The target is a nuclear transport factor 2 family protein from an unclassified Novosphingobium.

Target sequence: MSEELLQQMLDYKEIIELKARFGRLADAKDWEGFKNVFTPDATFDLGNGQLMHGGETYAYAVRDMLKGATSLHRFLMPEITFEGPTEARGIWMINDYNEWQPDPKTGERCGYKGYGREYETYRKINGAWKITSWRLRYDRLDPLPREPLPKSIAGGPDTLRDDAYLSAVVNPRGS

Starting binder: MEFEFTPKEAQVAAEFFLNVAAFLEKSDEERKEQIKEEMKLDDEEAEKKLKKFKEFLDKYFGEIKINR

The two are predicted to dock like this:
């Protein structure tokens, strides 16, 4: 395997993990960490080719919208194309879930589920990959059902602890 | 400055943010009617919400001229 191909495989891993941090940090409401996945001059296209400018600007817009919300952003099945040692493009499928508190007047759920695609470009800067342009296109945006699923089939709190999970994974029986 | 939204405001703001092209192509009357329908508001309250959503979008999109 050439050194160039090995480096490209490592860069692919870093871009995948960068996108994972994009979702995780937004869901955790870590807006300082979230803004740092972008270059300072990053651009964001949310509809018509008119662009929002700046990773910090985008991060603070998302902060304002998602204050008090539970969000779950999932990115999957990327197609990554390298255009040089420090430049790449990506296409991601997305599913997201966003829910705010119920409407205090009516008790109705406030939120939606989205299904779509994100198109990104990346640059490697000072040894780190960052998102330099980002475009979202929803294919479907559904309201939440009026009634949530019963607790017996809806997700509960994560009951796996790190120690219990690690013990099962790192110490399998009799294999 | 950080915007503060009620839950329903936040949902509607997110919907406008996620498809700013559709928002920009509408007249203020069309935007207001959409807000009235989605938020179940009278005309005066919908006008107040429209103003708030425009301020939010103007802040973060900057020099985008929202059709008034």
């Amino acid at each position: 395997m050439s050194e160039e191909l090995l480096q490209q495989m490592l860069d692919y891993k870093e871009i995948i993990e960068l996108k994972a941090r994009f979702g995780r940090l937004a869901d955790a409401k870590d807006w300082e960490g979230f803004k740092n996945v972008f270059t300072p001059d990053a651009t964001f296209d949310l509809g018509n080719g008119q662009l929002m400018h700046g990773g910090e600007t985008y991060a603070y817009a998302v902060r304002d919208m998602l204050k008090g919300a539970t969000s779950l952003h999932r990115f999957l099945m990327p197609e990554i194309t390298f255009e040089g040692p420090t430049e790449a493009r990506g296409i991601w499928m997305i599913n997201d879930y966003n829910e705010w508190q119920p409407d205090p007047k009516t008790g109705e759920r406030c939120g939606y589920k989205g299904y779509g695609r994100e198109y990104e470009t990346y640059r490697k800067i000072n040894g780190a990959w960052k998102i330099t342009s980002w475009r979202l296109r929803y294919d479907r945006l559904d309201p939440l059902p009026r009634e949530p699923l019963p607790k017996s089939i809806a997700g509960g709190p994560d009951t796996l602890r790190d120690d219990a999970y690690l013990s099962a994974v790192v110490n399998p029986r009799g294999s | 400055m950080e915007f503060e939204f009620t839950p329903k405001e936040a949902q509607v703001a997110a919907e406008f943010f996620l498809n700013v092209a559709a928002f920009l192509e509408k007249s203020d009357e069309e935007r207001k009617e959409q807000i009235k329908e989605e938020m179940k508001l009278d005309d005066e309250e919908a006008e107040k919400k429209l103003k708030k959503f425009k301020e939010f979008l103007d802040k973060y999109f900057g020099e985008i001229k929202i059709n008034r």

All structures and binding effects here are computed predictions, not measurements.

## Mutant 1

Problem: What does K8R+A10G+A21G do to the starting binder?

Solution: The modelled interaction gets stronger. In helix 1, R8 keeps lysine's contact with target C110 and adds a salt bridge to target E108 and a hydrogen bond to the R109 backbone, despite the like charge of nearby R146. G10 loosens contact with target W100, while loop residue G21 trades packing against target N48 for a backbone hydrogen bond. Arginine's reach plausibly helps, but no mutation is tested alone. This becomes the baseline.

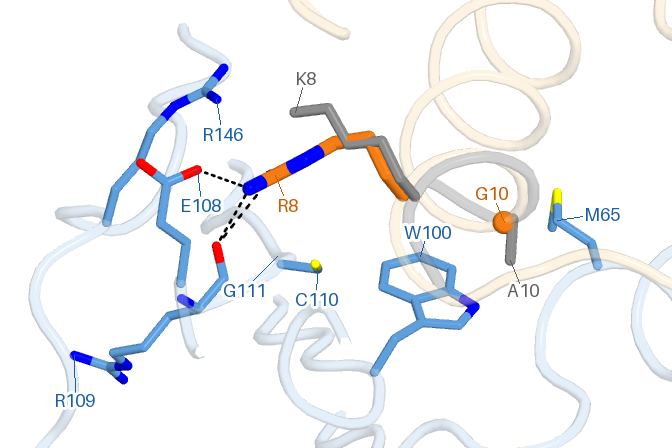
K8R+A10G near target W100, E108, R109 and C110, with old side chains gray, new ones orange and target residues blue. Throughout, dashed lines are the polar contacts of just the one model drawn; only those that persist from model to model count as bonds in the text.

## Mutant 2

Problem: How does the baseline take R8L+F61I?

Solution: The pair is predicted to be deleterious. Leucine still touches target C110 but cannot form arginine's polar bonds. In the loop after helix 3, F61 spans target L46, Q50, L51 and M52, whereas the smaller isoleucine reaches only L46. Either loss could matter, and the baseline stays.

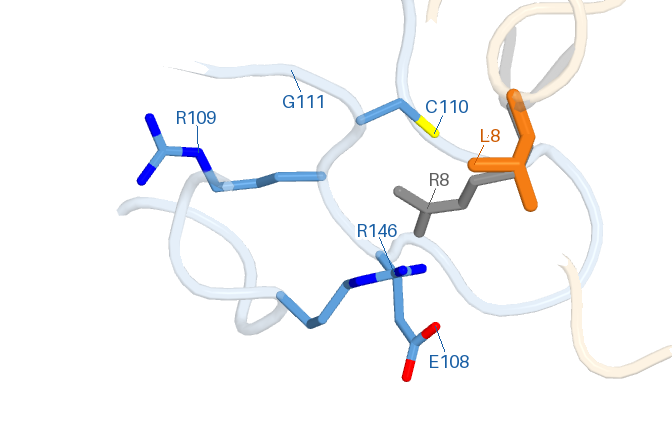
R8L beside target E108, R109 and C110.

## Mutant 3

Problem: What follows from V20L+L24V, in the loop after helix 1?

Solution: This is a better predicted binder, and the new baseline. The local contacts do not explain why: L20 only grazes target L46, losing valine's backbone hydrogen bond there, and position 24 moves from target Q50 to N48. The benefit may lie elsewhere, as binder F5, A13 and L18 settle against the hydrophobic target M65.

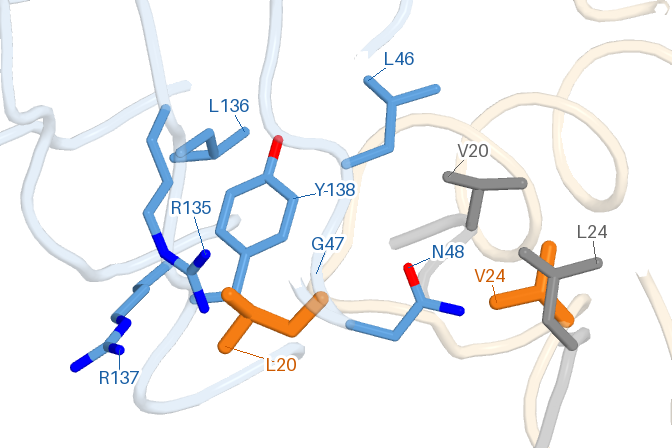
V20L+L24V near target L46, G47 and N48, with the old binder laid onto the new pose.

## Mutant 4

Problem: Does E37N+F61I help or hurt?

Solution: It is predicted to be damaging, so neither mutation is kept. Position 37, in helix 2, goes from no steady contact to brushing target R146. I61 exchanges phenylalanine's contacts with target M52 and A61 for L46, and binder F5, A13 and L18 leave target M65. F61I recurs from mutant 2, suggesting that the ring matters.

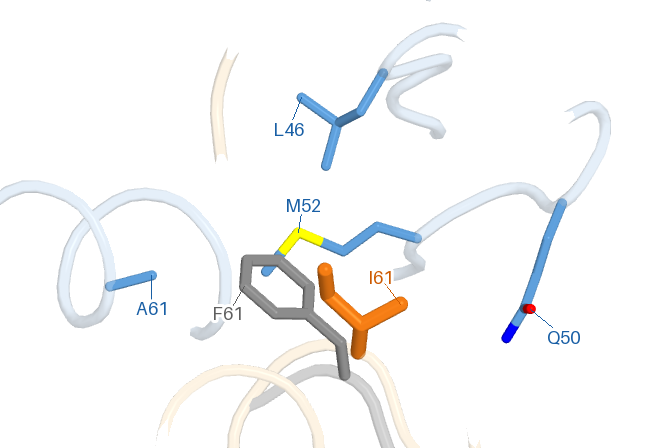
F61I among target L46, Q50, M52 and A61.

## Mutant 5

Problem: What about G10P+F61M+I64V?

Solution: The modelled interaction gets much weaker, and the baseline holds. M61 reaches target L46, L51 and M52 but loses A61, and the shorter V64 nearly lets go of target Q50. P10 meets target W100, but proline may distort helix 1: binder P7 and Q11 both lose target C110.

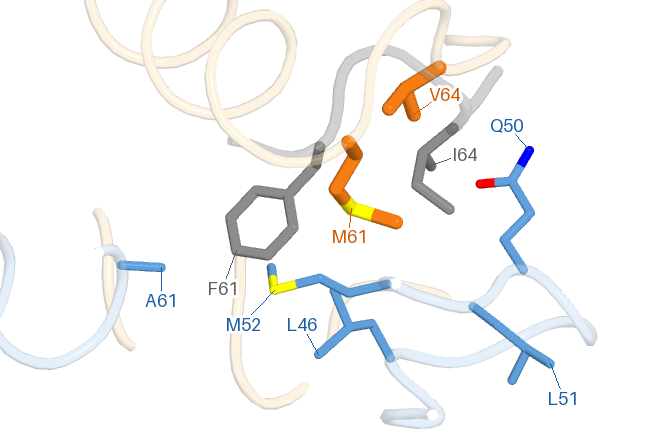
F61M+I64V near target L46, Q50, L51 and M52.

## Mutant 6

Problem: How does E2K+E4H, in the N-terminal loop, fare?

Solution: It is a poorer predicted binder and is dropped. Both glutamates form salt bridges with target K67, and neither replacement does. K2 merely skims target D64, and H4 skims K67. This patch appears to prefer acidic partners.

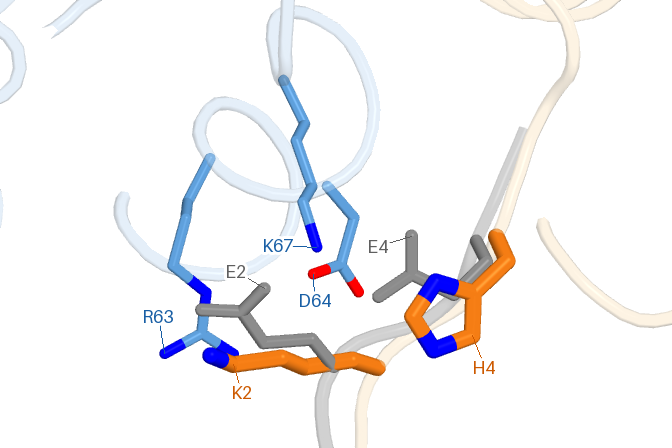
E2K+E4H beside target R63, D64 and K67.

## Mutant 7

Problem: What is the effect of G21S+F56R?

Solution: The prediction is strongly deleterious, leaving the baseline unchanged. S21 hydrogen-bonds to the target G47 backbone, but glycine's backbone bond to target L46 disappears. In helix 3, F56 lies against target A61 and M65, while arginine retains only M65. A charge probably suits that nonpolar surface poorly.

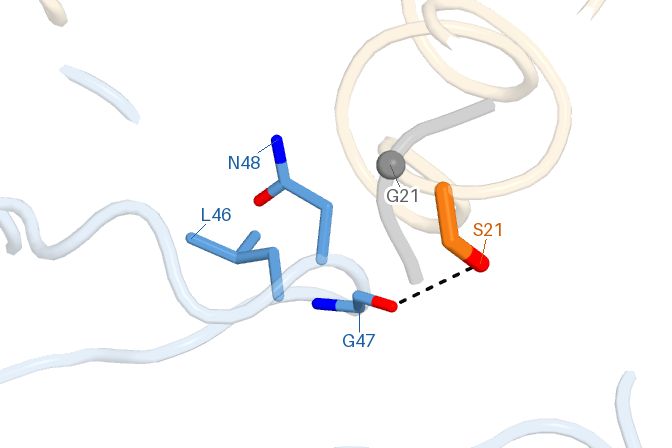
G21S beside target L46, G47 and N48.

## Mutant 8

Problem: How do the leucines of E2L+A13L perform?

Solution: They make a much poorer predicted binder and are discarded. Neither holds a steady contact: position 2 loses target R63 and K67, and position 13 loses target M65. Binder F3 also releases target D64. Added hydrophobic bulk seems of little use unless it fits.

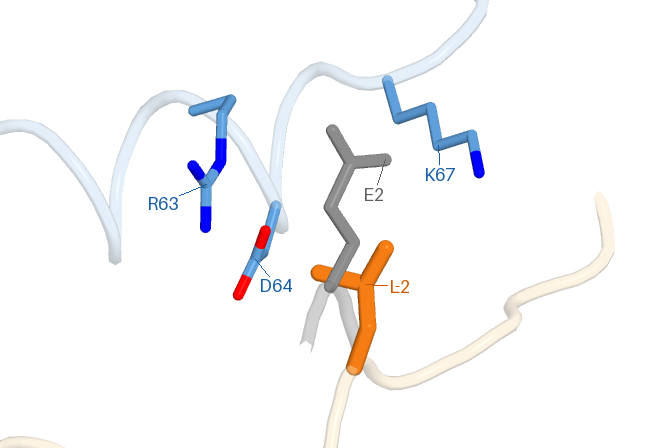
E2L near target R63, D64 and K67.

## Mutant 9

Problem: What happens with E15D+L20V?

Solution: The modelled interaction weakens, so the baseline stands. E15, in helix 1, rests against target Y112 and L141, but the shorter aspartate scarcely reaches L141. V20 gains packing with target L46 and Q50, yet binder F5, A13 and L18 lose target M65, reversing the gain in mutant 3.

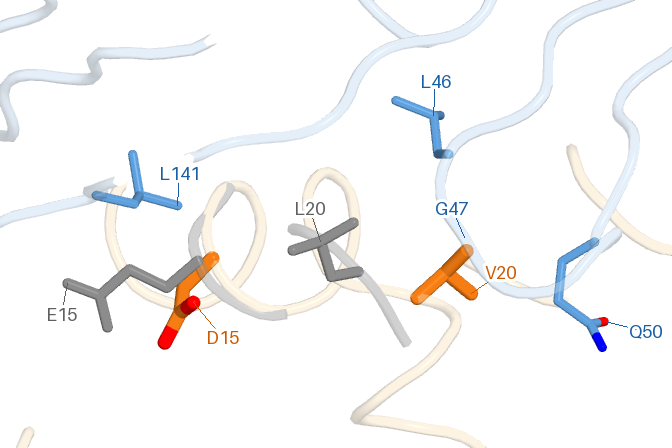
E15D+L20V near target L46, Q50 and L141, with the old binder laid onto the new pose.

## Mutant 10

Problem: How does F3Y+P7L compare with the baseline?

Solution: It is predicted to be highly damaging and is set aside. Y3 still touches target D64 but lacks F3's backbone hydrogen bond. L7 keeps target Q101 and P104 but loses C110, and binder E4 loses its salt bridge to target K67. Proline's rigidity may help position the start of helix 1.

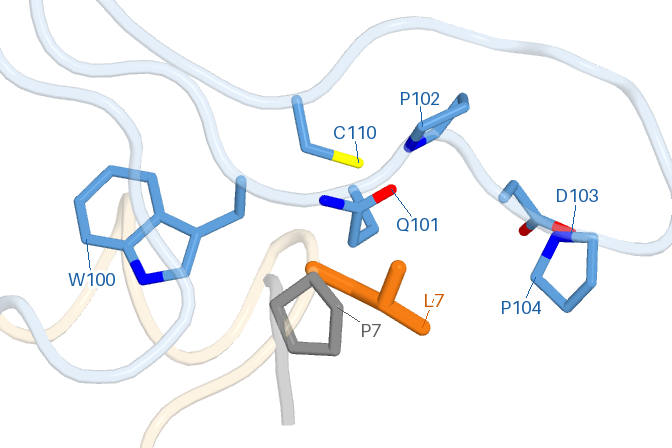
P7L beside target Q101, P104 and C110.

## Mutant 11

Problem: What does G10A+F17V do within helix 1?

Solution: The result is a far poorer predicted binder, which is not kept. A10 presses closer to target W100, and V17 touches target M65 as phenylalanine does. These contacts hardly explain the drop, though binder F5 and A13 lose target M65 and E15 loses target Y112, hinting at a reseated helix.

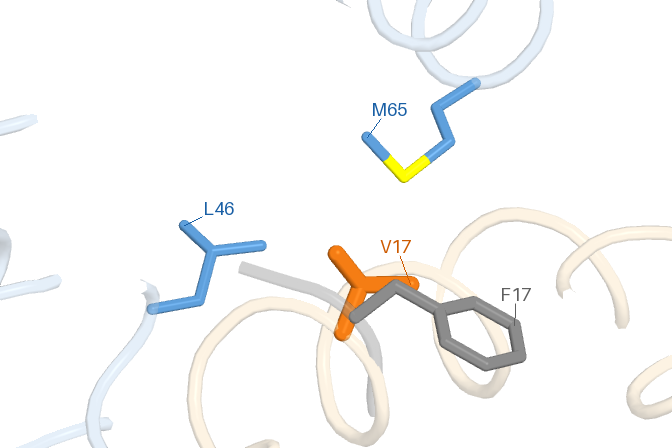
F17V near target L46 and M65.

## Mutant 12

Problem: Is F17W+N19I a gain or a loss?

Solution: A predicted loss: the pair is deleterious, and the baseline remains. In the loop, I19 extends asparagine's contact with target Y138 to Y112 and L141. W17, however, gives up target M65 and only brushes L46, so the larger ring may fit poorly.

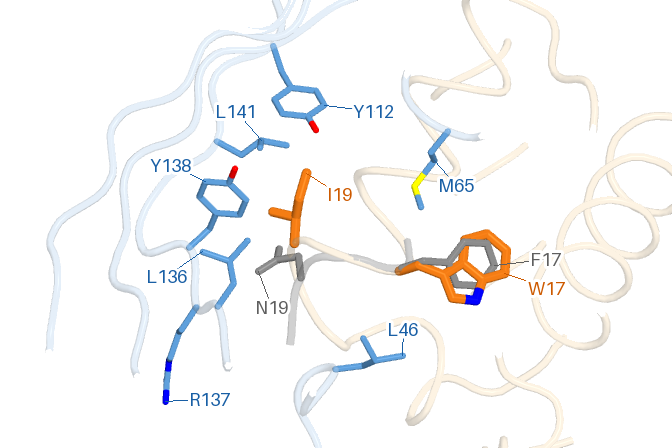
F17W+N19I near target L46, M65, Y112, Y138 and L141.

## Mutant 13

Problem: What comes of the loop mutations L20P+E63D?

Solution: They are predicted to be advantageous and form the new baseline. Where leucine only grazes target L46, P20 nestles against target D45 and L136. Binder E25 gains a hydrogen bond to the target N48 backbone, and Q11 reaches target Y112. D63 loses glutamate's contact with target M52 and its bond to the H53 backbone, so a loop stiffened by proline is the likelier, though unproven, cause.

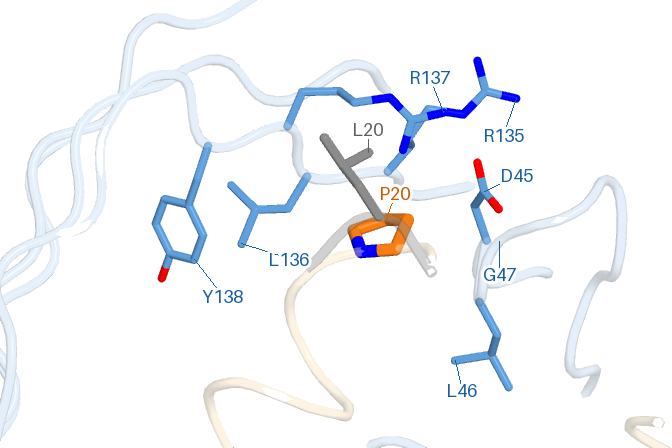
L20P beside target D45, L46 and L136.

## Mutant 14

Problem: How does the baseline respond to E4L+L18K?

Solution: The modelled interaction becomes far weaker, and the mutant is dropped. Its placement is too uncertain to read new contacts. E4L removes the charge that pairs with target K67, and L18K puts a charge where leucine meets target M65. Either could be responsible.

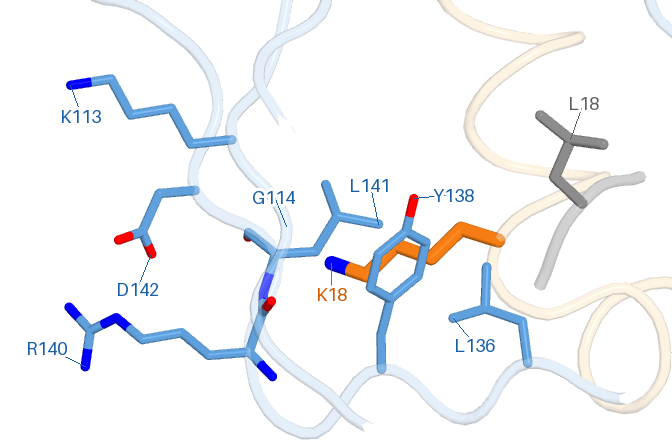
L18K near target L136, Y138 and L141, with the mutant laid onto the earlier design's pose.

## Mutant 15

Problem: What does R8L+A14R+K40G bring?

Solution: It gives a poorer predicted binder, so the baseline stays. R14 keeps alanine's contacts with target W100 and Y112, and adds hydrogen bonds to target H73, N98 and Y112 and a salt bridge to D96. But L8 and the loop residue G40 both forfeit salt bridges to target E108. Those losses, or the cost of burying arginine, may outweigh the new bonds.

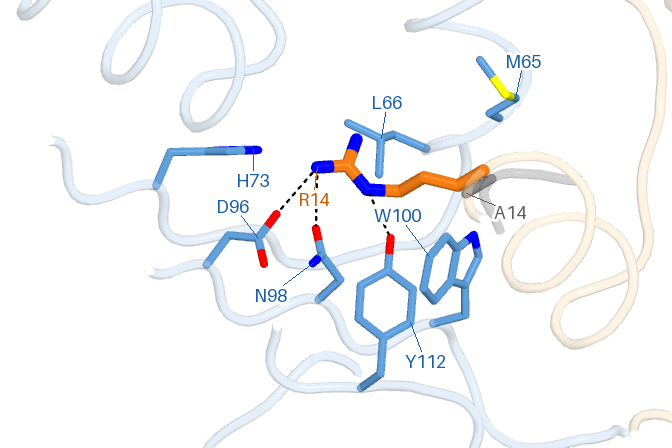
A14R among target H73, D96, N98, W100 and Y112.

## Mutant 16

Problem: Where does Q11E+A13K+F61S lead?

Solution: The combination is predicted to be severely damaging and is not retained. E11 gains a salt bridge to target R146 but leaves W100, C110 and Y112. K13 adds a hydrogen bond to the target M65 backbone. S61 bonds to target Q50, abandoning L46, M52 and A61. The pose shifts, and the polar bonds apparently cannot replace the lost packing.

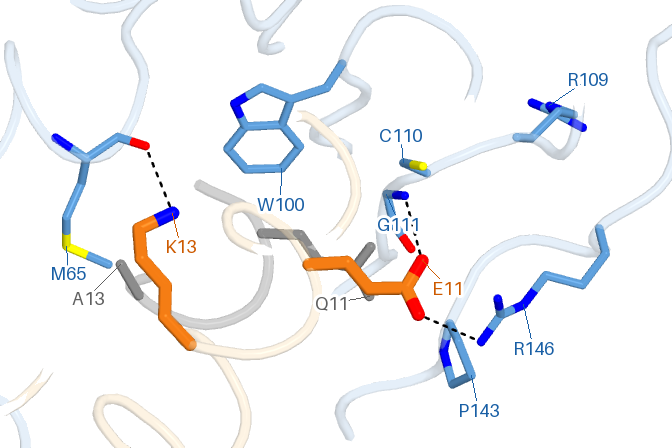
Q11E+A13K near target M65, W100, G111 and R146.

## Mutant 17

Problem: How do the larger side chains of G10V+L18Y fare?

Solution: The modelled interaction gets much weaker, and the baseline is unchanged. V10 sits more firmly against target M65 and W100, and Y18 spreads from M65 to target L46, L136, Y138 and L141. Yet binder F5, P7 and Q11 lose target M65, P104 and W100, respectively. The bulk may displace helix 1.

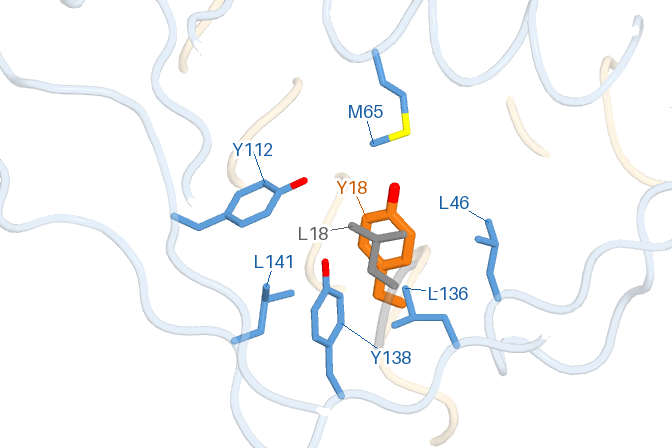
L18Y among target L46, M65, L136, Y138 and L141, with the old binder laid onto the new pose.

## Mutant 18

Problem: What is the outcome of E2R+P7I?

Solution: This is a much poorer predicted binder, with no reliable placement, and it is not kept. E2R reverses the charge that pairs with target R63 and K67, inviting repulsion. P7I removes the proline lying against target Q101, P104 and C110. Their separate effects are unknown.

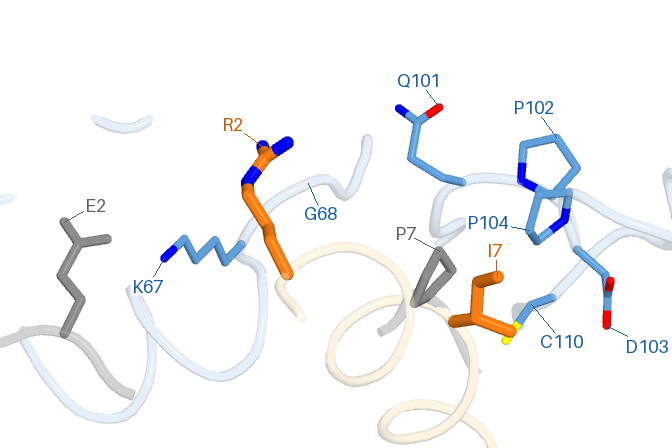
E2R+P7I near target K67, Q101, P104 and C110.

## What the predictions favor

The best design is mutant 13, which carries K8R+A10G+V20P+A21G+L24V+E63D relative to the start. It is a far better predicted binder, with a confidently modelled interface.

Final binder: MEFEFTPREGQVAAEFFLNPGAFVEKSDEERKEQIKEEMKLDDEEAEKKLKKFKEFLDKYFGDIKINR

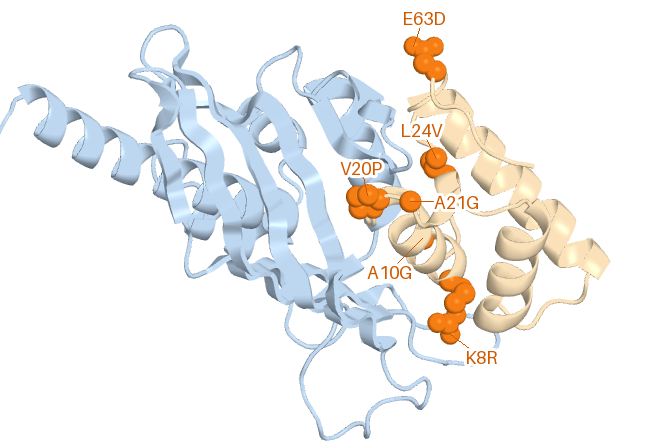
The final complex, target pale blue and binder pale orange, with side chains that differ from the start as orange spheres.

Because mutations come in groups, each positional preference is an inference. The predictions favor acidic binder residues at 2 and 4 facing target K67, and basic R8 and K40 facing target E108. Along helix 1, they favor P7 and Q11 against target C110 and its surroundings, small residues at 10, 13 and 14, and the long E15 reaching target Y112 and L141.

Target M65 appears to want nonpolar company from binder F5, A13, F17, L18 and F56, while the ring of binder F61 covers target L46, M52 and A61. After helix 1, the predictions favor P20 against target D45 and L136, and G21 bonding backbone to backbone with target L46.

They argue against removing the paired charges, replacing P7, shrinking F61, enlarging position 10 or putting charges against target M65. Extra contacts at one position often accompany a weaker modelled interaction when established contacts are lost elsewhere.